The starting design is a nanobody that sits against a helix and a neighbouring stretch of its target, an N-acetylmuramoyl-L-alanine amidase from an unclassified Bradyrhizobium. All structures and binding outcomes here come from computation, not experiment.

Target: MLDVGHTPEQPGATSARGVPEFEFNLKLARRVSLELARSGYLVSVLVVHGIGQEQLLNRVAQAKRYSPTLFISIHHDSVQPLFIHEWSFAGRANHYSDEFSGFSIFLSELTPKFAESLAAAQILADELIRQGLRPSLHHAMKIPGEGRKLIDRQRGIYLNDRLAVLKEAFYPALLLEAGVIVNRADEINLQTETMQAQIAQAITQTVSRRFCGTNGSKAPPGLLDGHDSERK

Starting nanobody, numbered sequentially along its chain: QVQLVQSGGGLVQAGGSLRLSCAASVRLSSIGFMGWYRQAPGKQRELVADIFGPSNTDYADSGKGRFTISRDNAKNTVYLQMNRLKPEDTAVYYCHAFIVRGIAIHAWGQGTQVTVSS

This is the structural model for those sequences.
Amino acid sequence: MLDVGHTPEQPGATSARGVPEFEFNLKLARRVSLELARSGYLVSVLVVHGIGQEQLLNRVAQAKRYSPTLFISIHHDSVQPLFIHEWSFAGRANHYSDEFSGFSIFLSELTPKFAESLAAAQILADELIRQGLRPSLHHAMKIPGEGRKLIDRQRGIYLNDRLAVLKEAFYPALLLEAGVIVNRADEINLQTETMQAQIAQAITQTVSRRFCGTNGSKAPPGLLDGHDSERK
Amino acid sequence: QVQLVQSGGGLVQAGGSLRLSCAASVRLSSIGFMGWYRQAPGKQRELVADIFGPSNTDYADSGKGRFTISRDNAKNTVYLQMNRLKPEDTAVYYCHAFIVRGIAIHAWGQGTQVTVSS
Repeated sequence: MLDVGHTPEQPGATSARGVPEFEFNLKLARRVSLELARSGYLVSVLVVHGIGQEQLLNRVAQAKRYSPTLFISIHHDSVQPLFIHEWSFAGRANHYSDEFSGFSIFLSELTPKFAESLAAAQILADELIRQGLRPSLHHAMKIPGEGRKLIDRQRGIYLNDRLAVLKEAFYPALLLEAGVIVNRADEINLQTETMQAQIAQAITQTVSRRFCGTNGSKAPPGLLDGHDSERK
Repeated sequence: QVQLVQSGGGLVQAGGSLRLSCAASVRLSSIGFMGWYRQAPGKQRELVADIFGPSNTDYADSGKGRFTISRDNAKNTVYLQMNRLKPEDTAVYYCHAFIVRGIAIHAWGQGTQVTVSS
């Protein structure tokens, strides 16, 4: 299952050029789901509406109901306010930070599926790096709002046990911050077909290396389906 | 089910223009992305252009500056204006919607042949 982070009504961070994070998350999820489907995988893309705690509870409930074989929450990243600068774009004051770029992967160790989630996250990070992406380490900084436990520095893998979509999962689950949309260069790159295809390929290869090495089956029973068993 | 009804296309000389239309069976305000993909013989289906919301457009490099995507909410229709057509633009063009309703789905039109003669 691909989870489109945030909602249309509460769309997350605002990019350096004023684009809401939800649009980046949705566009990337579209591209990833097309690649997975083209490669023969069954994919479900979760989009939740609303604001606050209610949308989060609804998101978790829907993910649990489908019980996917792998859950990936797609997000795009920002930075803490102390790194934010003002600039003029299209006649408007907008906010940016060019200091950090790259992807981050979050896990929760409070789930019974932590070991499988970590294995998937390590493969995903390796495939992203192979595609030319780099991890961001800014979430490990000891500043207000950061200080996440970095469990794999080379792969940019962190723990965050407050993420309900991860800690409440009874299936392998990870959250991808695909890049930093307040970074003016990252924003441009993240909107390109080239980078979206690179991330889609990395996710598809992660699925392939997790499942196709098991039996030579053409497709698993449903990466993003409510099925809880693999096909032989 | 969501239906996408395509119209337009056909044979045109190089340098000519065509307008493709795609009418949706649901209101465009309930759709995340609408747009156009194309598939030439022996090639993979590739994005040509899309639109998100009222005016957020994106174009593949192959059509940038020549193609314009627009929407008409009253008609539930998306248009692709293709100008200065080249033989390399010859393909089957597919209307596409990425529909945002709980579980998001891909919806496809039947495809329309565009042939550009040199």

The binder's Phe33 and Phe98 cover Leu26 and Arg30 of the target helix, while its Asp50 and Asp58 form salt bridges with target Arg30 and Lys27, respectively. In CDR3, the backbone of Gly102 and Ala104 hydrogen-bonds to that of target Val47 and Val45. This design is the first parent sequence, and every mutation is in the binder.

Problem: What happens with serine in place of Asp50, glutamine in place of Asn56, isoleucine in place of Phe98 and leucine in place of Ile103?

Solution: The mutant is expected to be a much weaker binder. It docks differently, losing the salt bridge to target Arg30 and the hydrogen bond from position 56 to target Glu23. Ile98 lies farther along the helix, against target Leu34, Ala37 and Arg38.

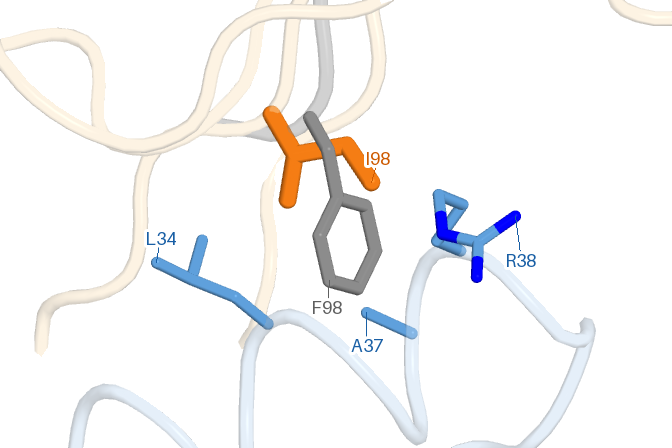
Isoleucine (orange) in place of Phe98 (gray, overlaid on the new pose), with target Leu34, Ala37 and Arg38 (blue). These views use one predicted model apiece and draw its polar contacts as dashes; the text counts only contacts that most of the models share.

Problem: How about serine in place of Asp58 and histidine in place of Phe98?

Solution: This pair is predicted to be very damaging, and no reliable pose emerges. Serine cannot form a salt bridge with target Lys27, and the more polar histidine may suit target Leu26 and Val45 poorly.

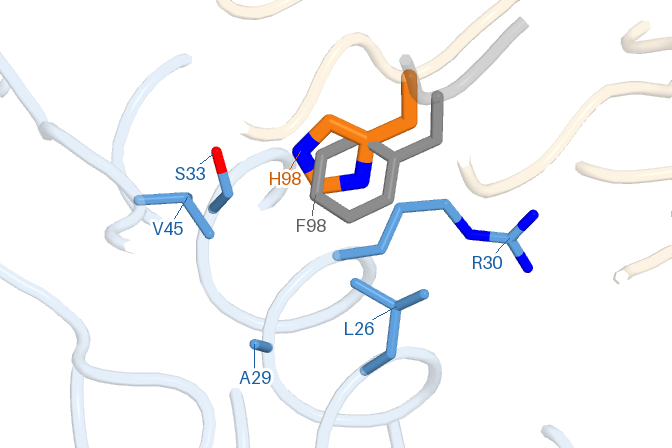
Histidine in place of Phe98, with target Leu26, Arg30 and Val45.

Problem: What do leucine in place of His96 and isoleucine in place of Phe98 do?

Solution: A far weaker binder is expected. Both original CDR3 rings rest against target Arg30, and branched side chains may not reproduce their flat surfaces, though the mutant's placement is uncertain.

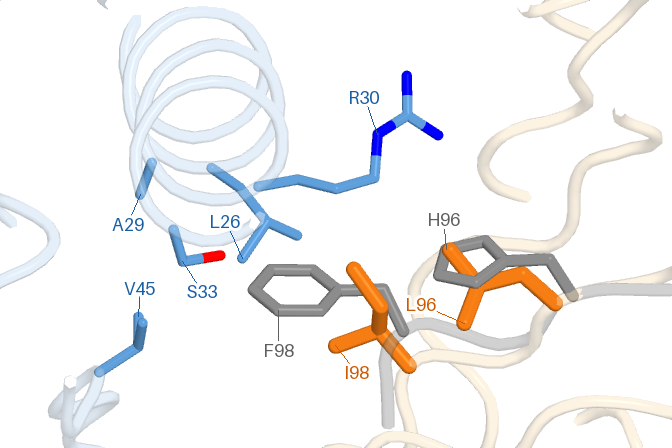
Leucine in place of His96 and isoleucine in place of Phe98, overlaid on the parent pose near target Leu26 and Arg30.

Problem: What follows from arginine in place of Asp50 and asparagine in place of His96?

Solution: The mutations are predicted to be severely damaging. The model cannot settle on a pose, but both original residues meet target Arg30, and reversing the charge at position 50 plausibly turns attraction into repulsion.

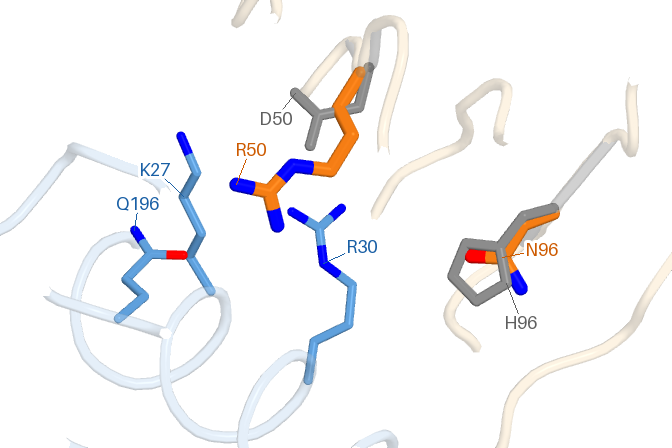
Arginine in place of Asp50 and asparagine in place of His96, overlaid on the parent pose near target Lys27 and Arg30.

Problem: How does a mutant fare with valine in place of Phe33, tryptophan in place of Phe98, arginine in place of Ile99 and asparagine in place of His106?

Solution: It is expected to bind much more weakly. Three side chains facing the target helix change size together, while Ile99 has no lasting contact to lose. Without a dependable pose, the cause stays open.

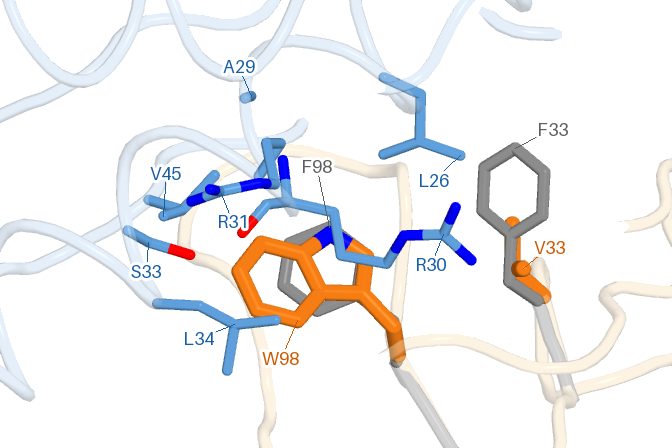
Valine in place of Phe33 and tryptophan in place of Phe98, overlaid on the parent pose near target Leu26 and Arg30.

Problem: What about alanine in place of Phe98 and tryptophan in place of His106?

Solution: Heavy damage is predicted, with no clear docking. Alanine removes the ring that spans target Leu26, Arg30 and Val45. Tryptophan may be too bulky where His106 fits against target Arg30 and Leu34 and hydrogen-bonds to Ser33.

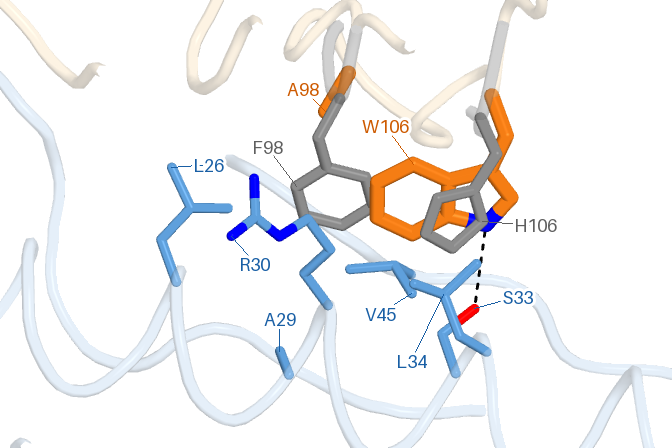
Alanine in place of Phe98 and tryptophan in place of His106, with target Arg30, Ser33 and Leu34.

Problem: What comes of proline in place of Phe33 and glutamine in place of Gly102?

Solution: The pair is predicted to be advantageous, and this mutant becomes the parent sequence. Pro33, in CDR1, still touches target Leu26, Lys27 and Arg30. Gln102 keeps the backbone bond to target Val47 and adds packing and a hydrogen bond with target Gln62. Target Lys27 also switches partners, from binder Asp58 to Asp50. Either mutation could account for the gain.

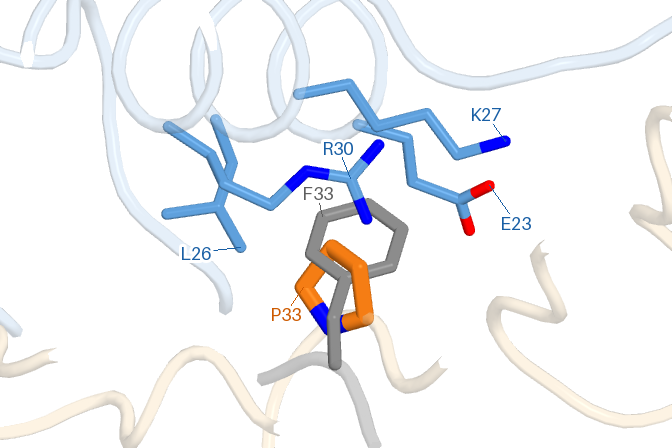
Proline in place of Phe33, with target Glu23, Leu26, Lys27 and Arg30.

Problem: What happens with aspartate in place of Asn56, tyrosine in place of Val100, phenylalanine in place of Ile103 and glutamate in place of His106?

Solution: This mutant is expected to be far weaker than its parent, and its contacts are uncertain. Aspartate may repel target Glu23, while the new rings may crowd target Leu26, Val47 and Tyr66, where smaller side chains fit.

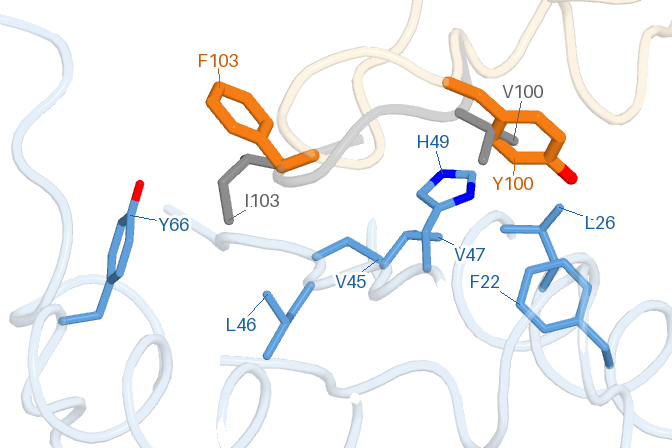
Tyrosine in place of Val100 and phenylalanine in place of Ile103, overlaid on the parent pose near target Leu26, Val47 and Tyr66.

Problem: How do serine in place of Asp50 and threonine in place of Ala104 fare?

Solution: They are predicted to be highly damaging, leaving no trustworthy pose. Serine lacks the charge that now pairs with both target Lys27 and Arg30, and branched threonine could disturb the close backbone pairing with target Val45.

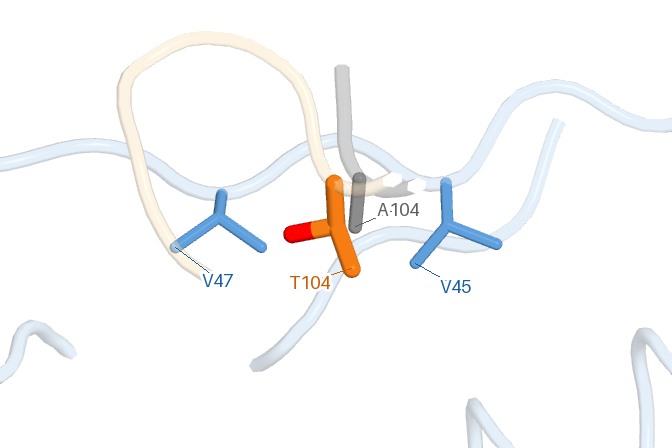
Threonine in place of Ala104, overlaid on the parent pose near target Val45 and Val47.

Problem: What about asparagine in place of Gly32 and arginine in place of Asn56?

Solution: A stronger binder is expected, and both mutations join the parent sequence. In CDR2, Arg56 replaces a hydrogen bond to target Glu23 with a salt bridge and reaches target Val19, a plausible source of the gain. Asn32 holds no steady contact where glycine grazes target Leu26, but neighbouring binder Ile31 now meets target Pro8 and Phe22, so it may contribute indirectly.

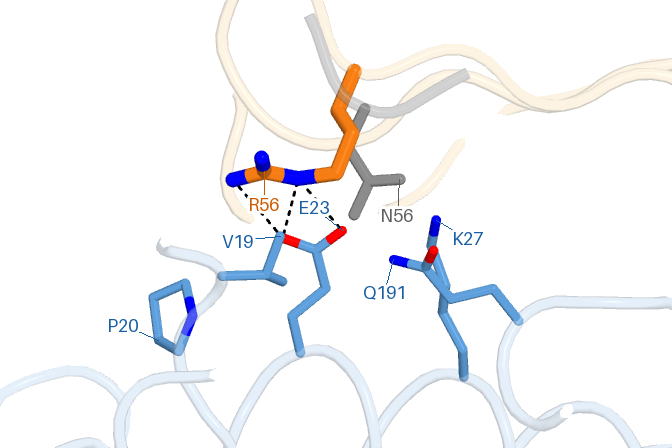
Arginine in place of Asn56, with target Val19, Glu23 and Lys27.

Problem: What follows from leucine in place of Met34, asparagine in place of Asp58, leucine in place of Ile103 and threonine in place of Ile105?

Solution: The set is predicted to be advantageous, and all four are carried forward. Asp58, paired again with target Lys27 in the parent, gives way to an asparagine that hydrogen-bonds to the backbone of target Gln191. Leu103 keeps target Tyr66 but leaves Ser44 and Leu46, and binder Ile31 leaves target Phe22. Positions 34 and 105 have no steady contact before or after. These contacts do not readily explain the gain.

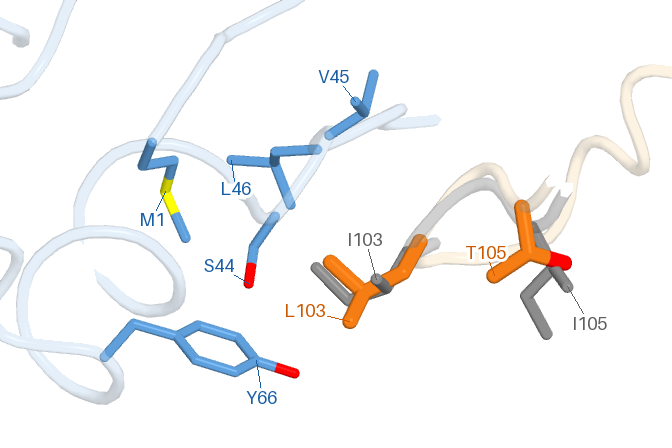
Leucine in place of Ile103 and threonine in place of Ile105, with target Ser44, Leu46 and Tyr66.

Problem: What do phenylalanine in place of Pro33 and asparagine in place of His106 do?

Solution: The mutant is expected to be a much weaker binder. Phe33 touches target Leu26, Lys27 and Arg30, where this parent's proline touches only Leu26. Asn106 keeps target Ser33 and Leu34 but loses Arg30. The pose shifts, breaking the links from binder Asp50 to target Lys27 and from Asn58 to target Gln191. Binder Arg56 ends up near that lysine, probably a repulsive encounter.

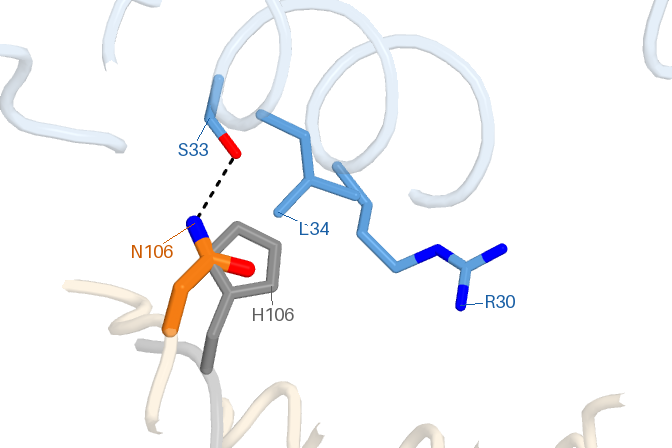
Asparagine in place of His106, with target Arg30, Ser33 and Leu34.

Problem: How about leucine in place of Pro33 and methionine in place of Asp50?

Solution: The predicted damage is large, and the docking is unresolved. Uncharged methionine cannot replace the salt bridges to target Lys27 and Arg30, and leucine may fit differently against target Leu26.

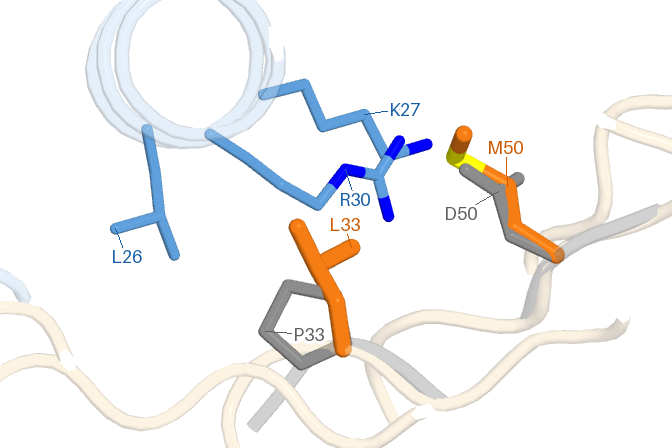
Leucine in place of Pro33 and methionine in place of Asp50, overlaid on the parent pose near target Leu26, Lys27 and Arg30.

Problem: What comes of isoleucine in place of Pro33, tyrosine in place of Arg56, tryptophan in place of Phe98 and valine in place of Leu103?

Solution: Far weaker binding is expected, with no convincing pose. Tyrosine gives up the charge facing target Glu23, and tryptophan may overfill the space among target Leu26, Ala29, Arg30 and Val45, but no single mutation can be blamed.

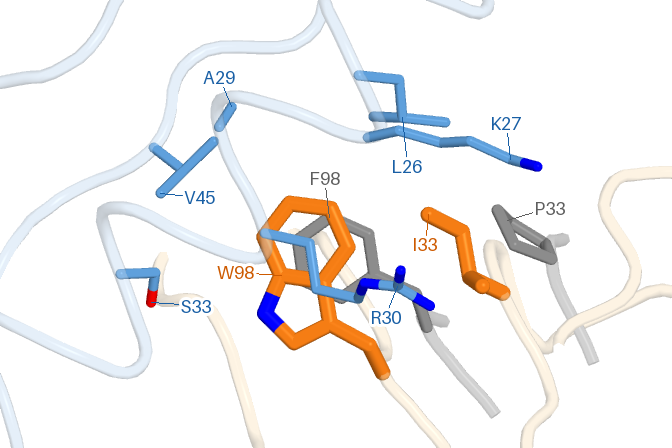
Isoleucine in place of Pro33 and tryptophan in place of Phe98, with target Leu26, Ala29, Arg30 and Val45.

The best design, predicted to be a far stronger binder than the start, carries Asn32, Pro33, Leu34, Arg56, Asn58, Gln102, Leu103 and Thr105.

Final sequence: QVQLVQSGGGLVQAGGSLRLSCAASVRLSSINPLGWYRQAPGKQRELVADIFGPSRTNYADSGKGRFTISRDNAKNTVYLQMNRLKPEDTAVYYCHAFIVRQLATHAWGQGTQVTVSS

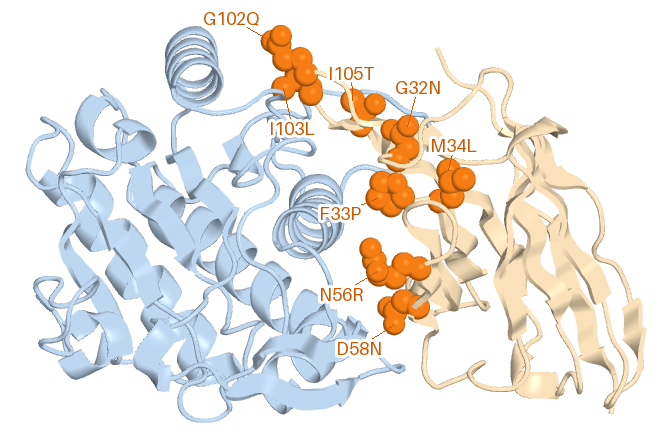
The final complex, with the target pale blue, the binder pale orange and side chains that differ from the start as orange spheres.

For this target, the predictions favor complementary charges along the helix: aspartate at binder position 50 for target Lys27 and Arg30, and arginine at 56 for target Glu23. They favor binder Pro33, Phe52, Phe98 and Val100 around target Leu26, and histidines at 96 and 106 against target Arg30. CDR3 keeps its backbone pairing through a small Ala104 and through Gln102, which also reaches target Gln62.

They disfavor removing the negative charge at binder position 50 or replacing His96, Phe98 or His106. Every mutant that does so is predicted to be much weaker, although each carries other mutations too, so these preferences are inferred from recurring patterns.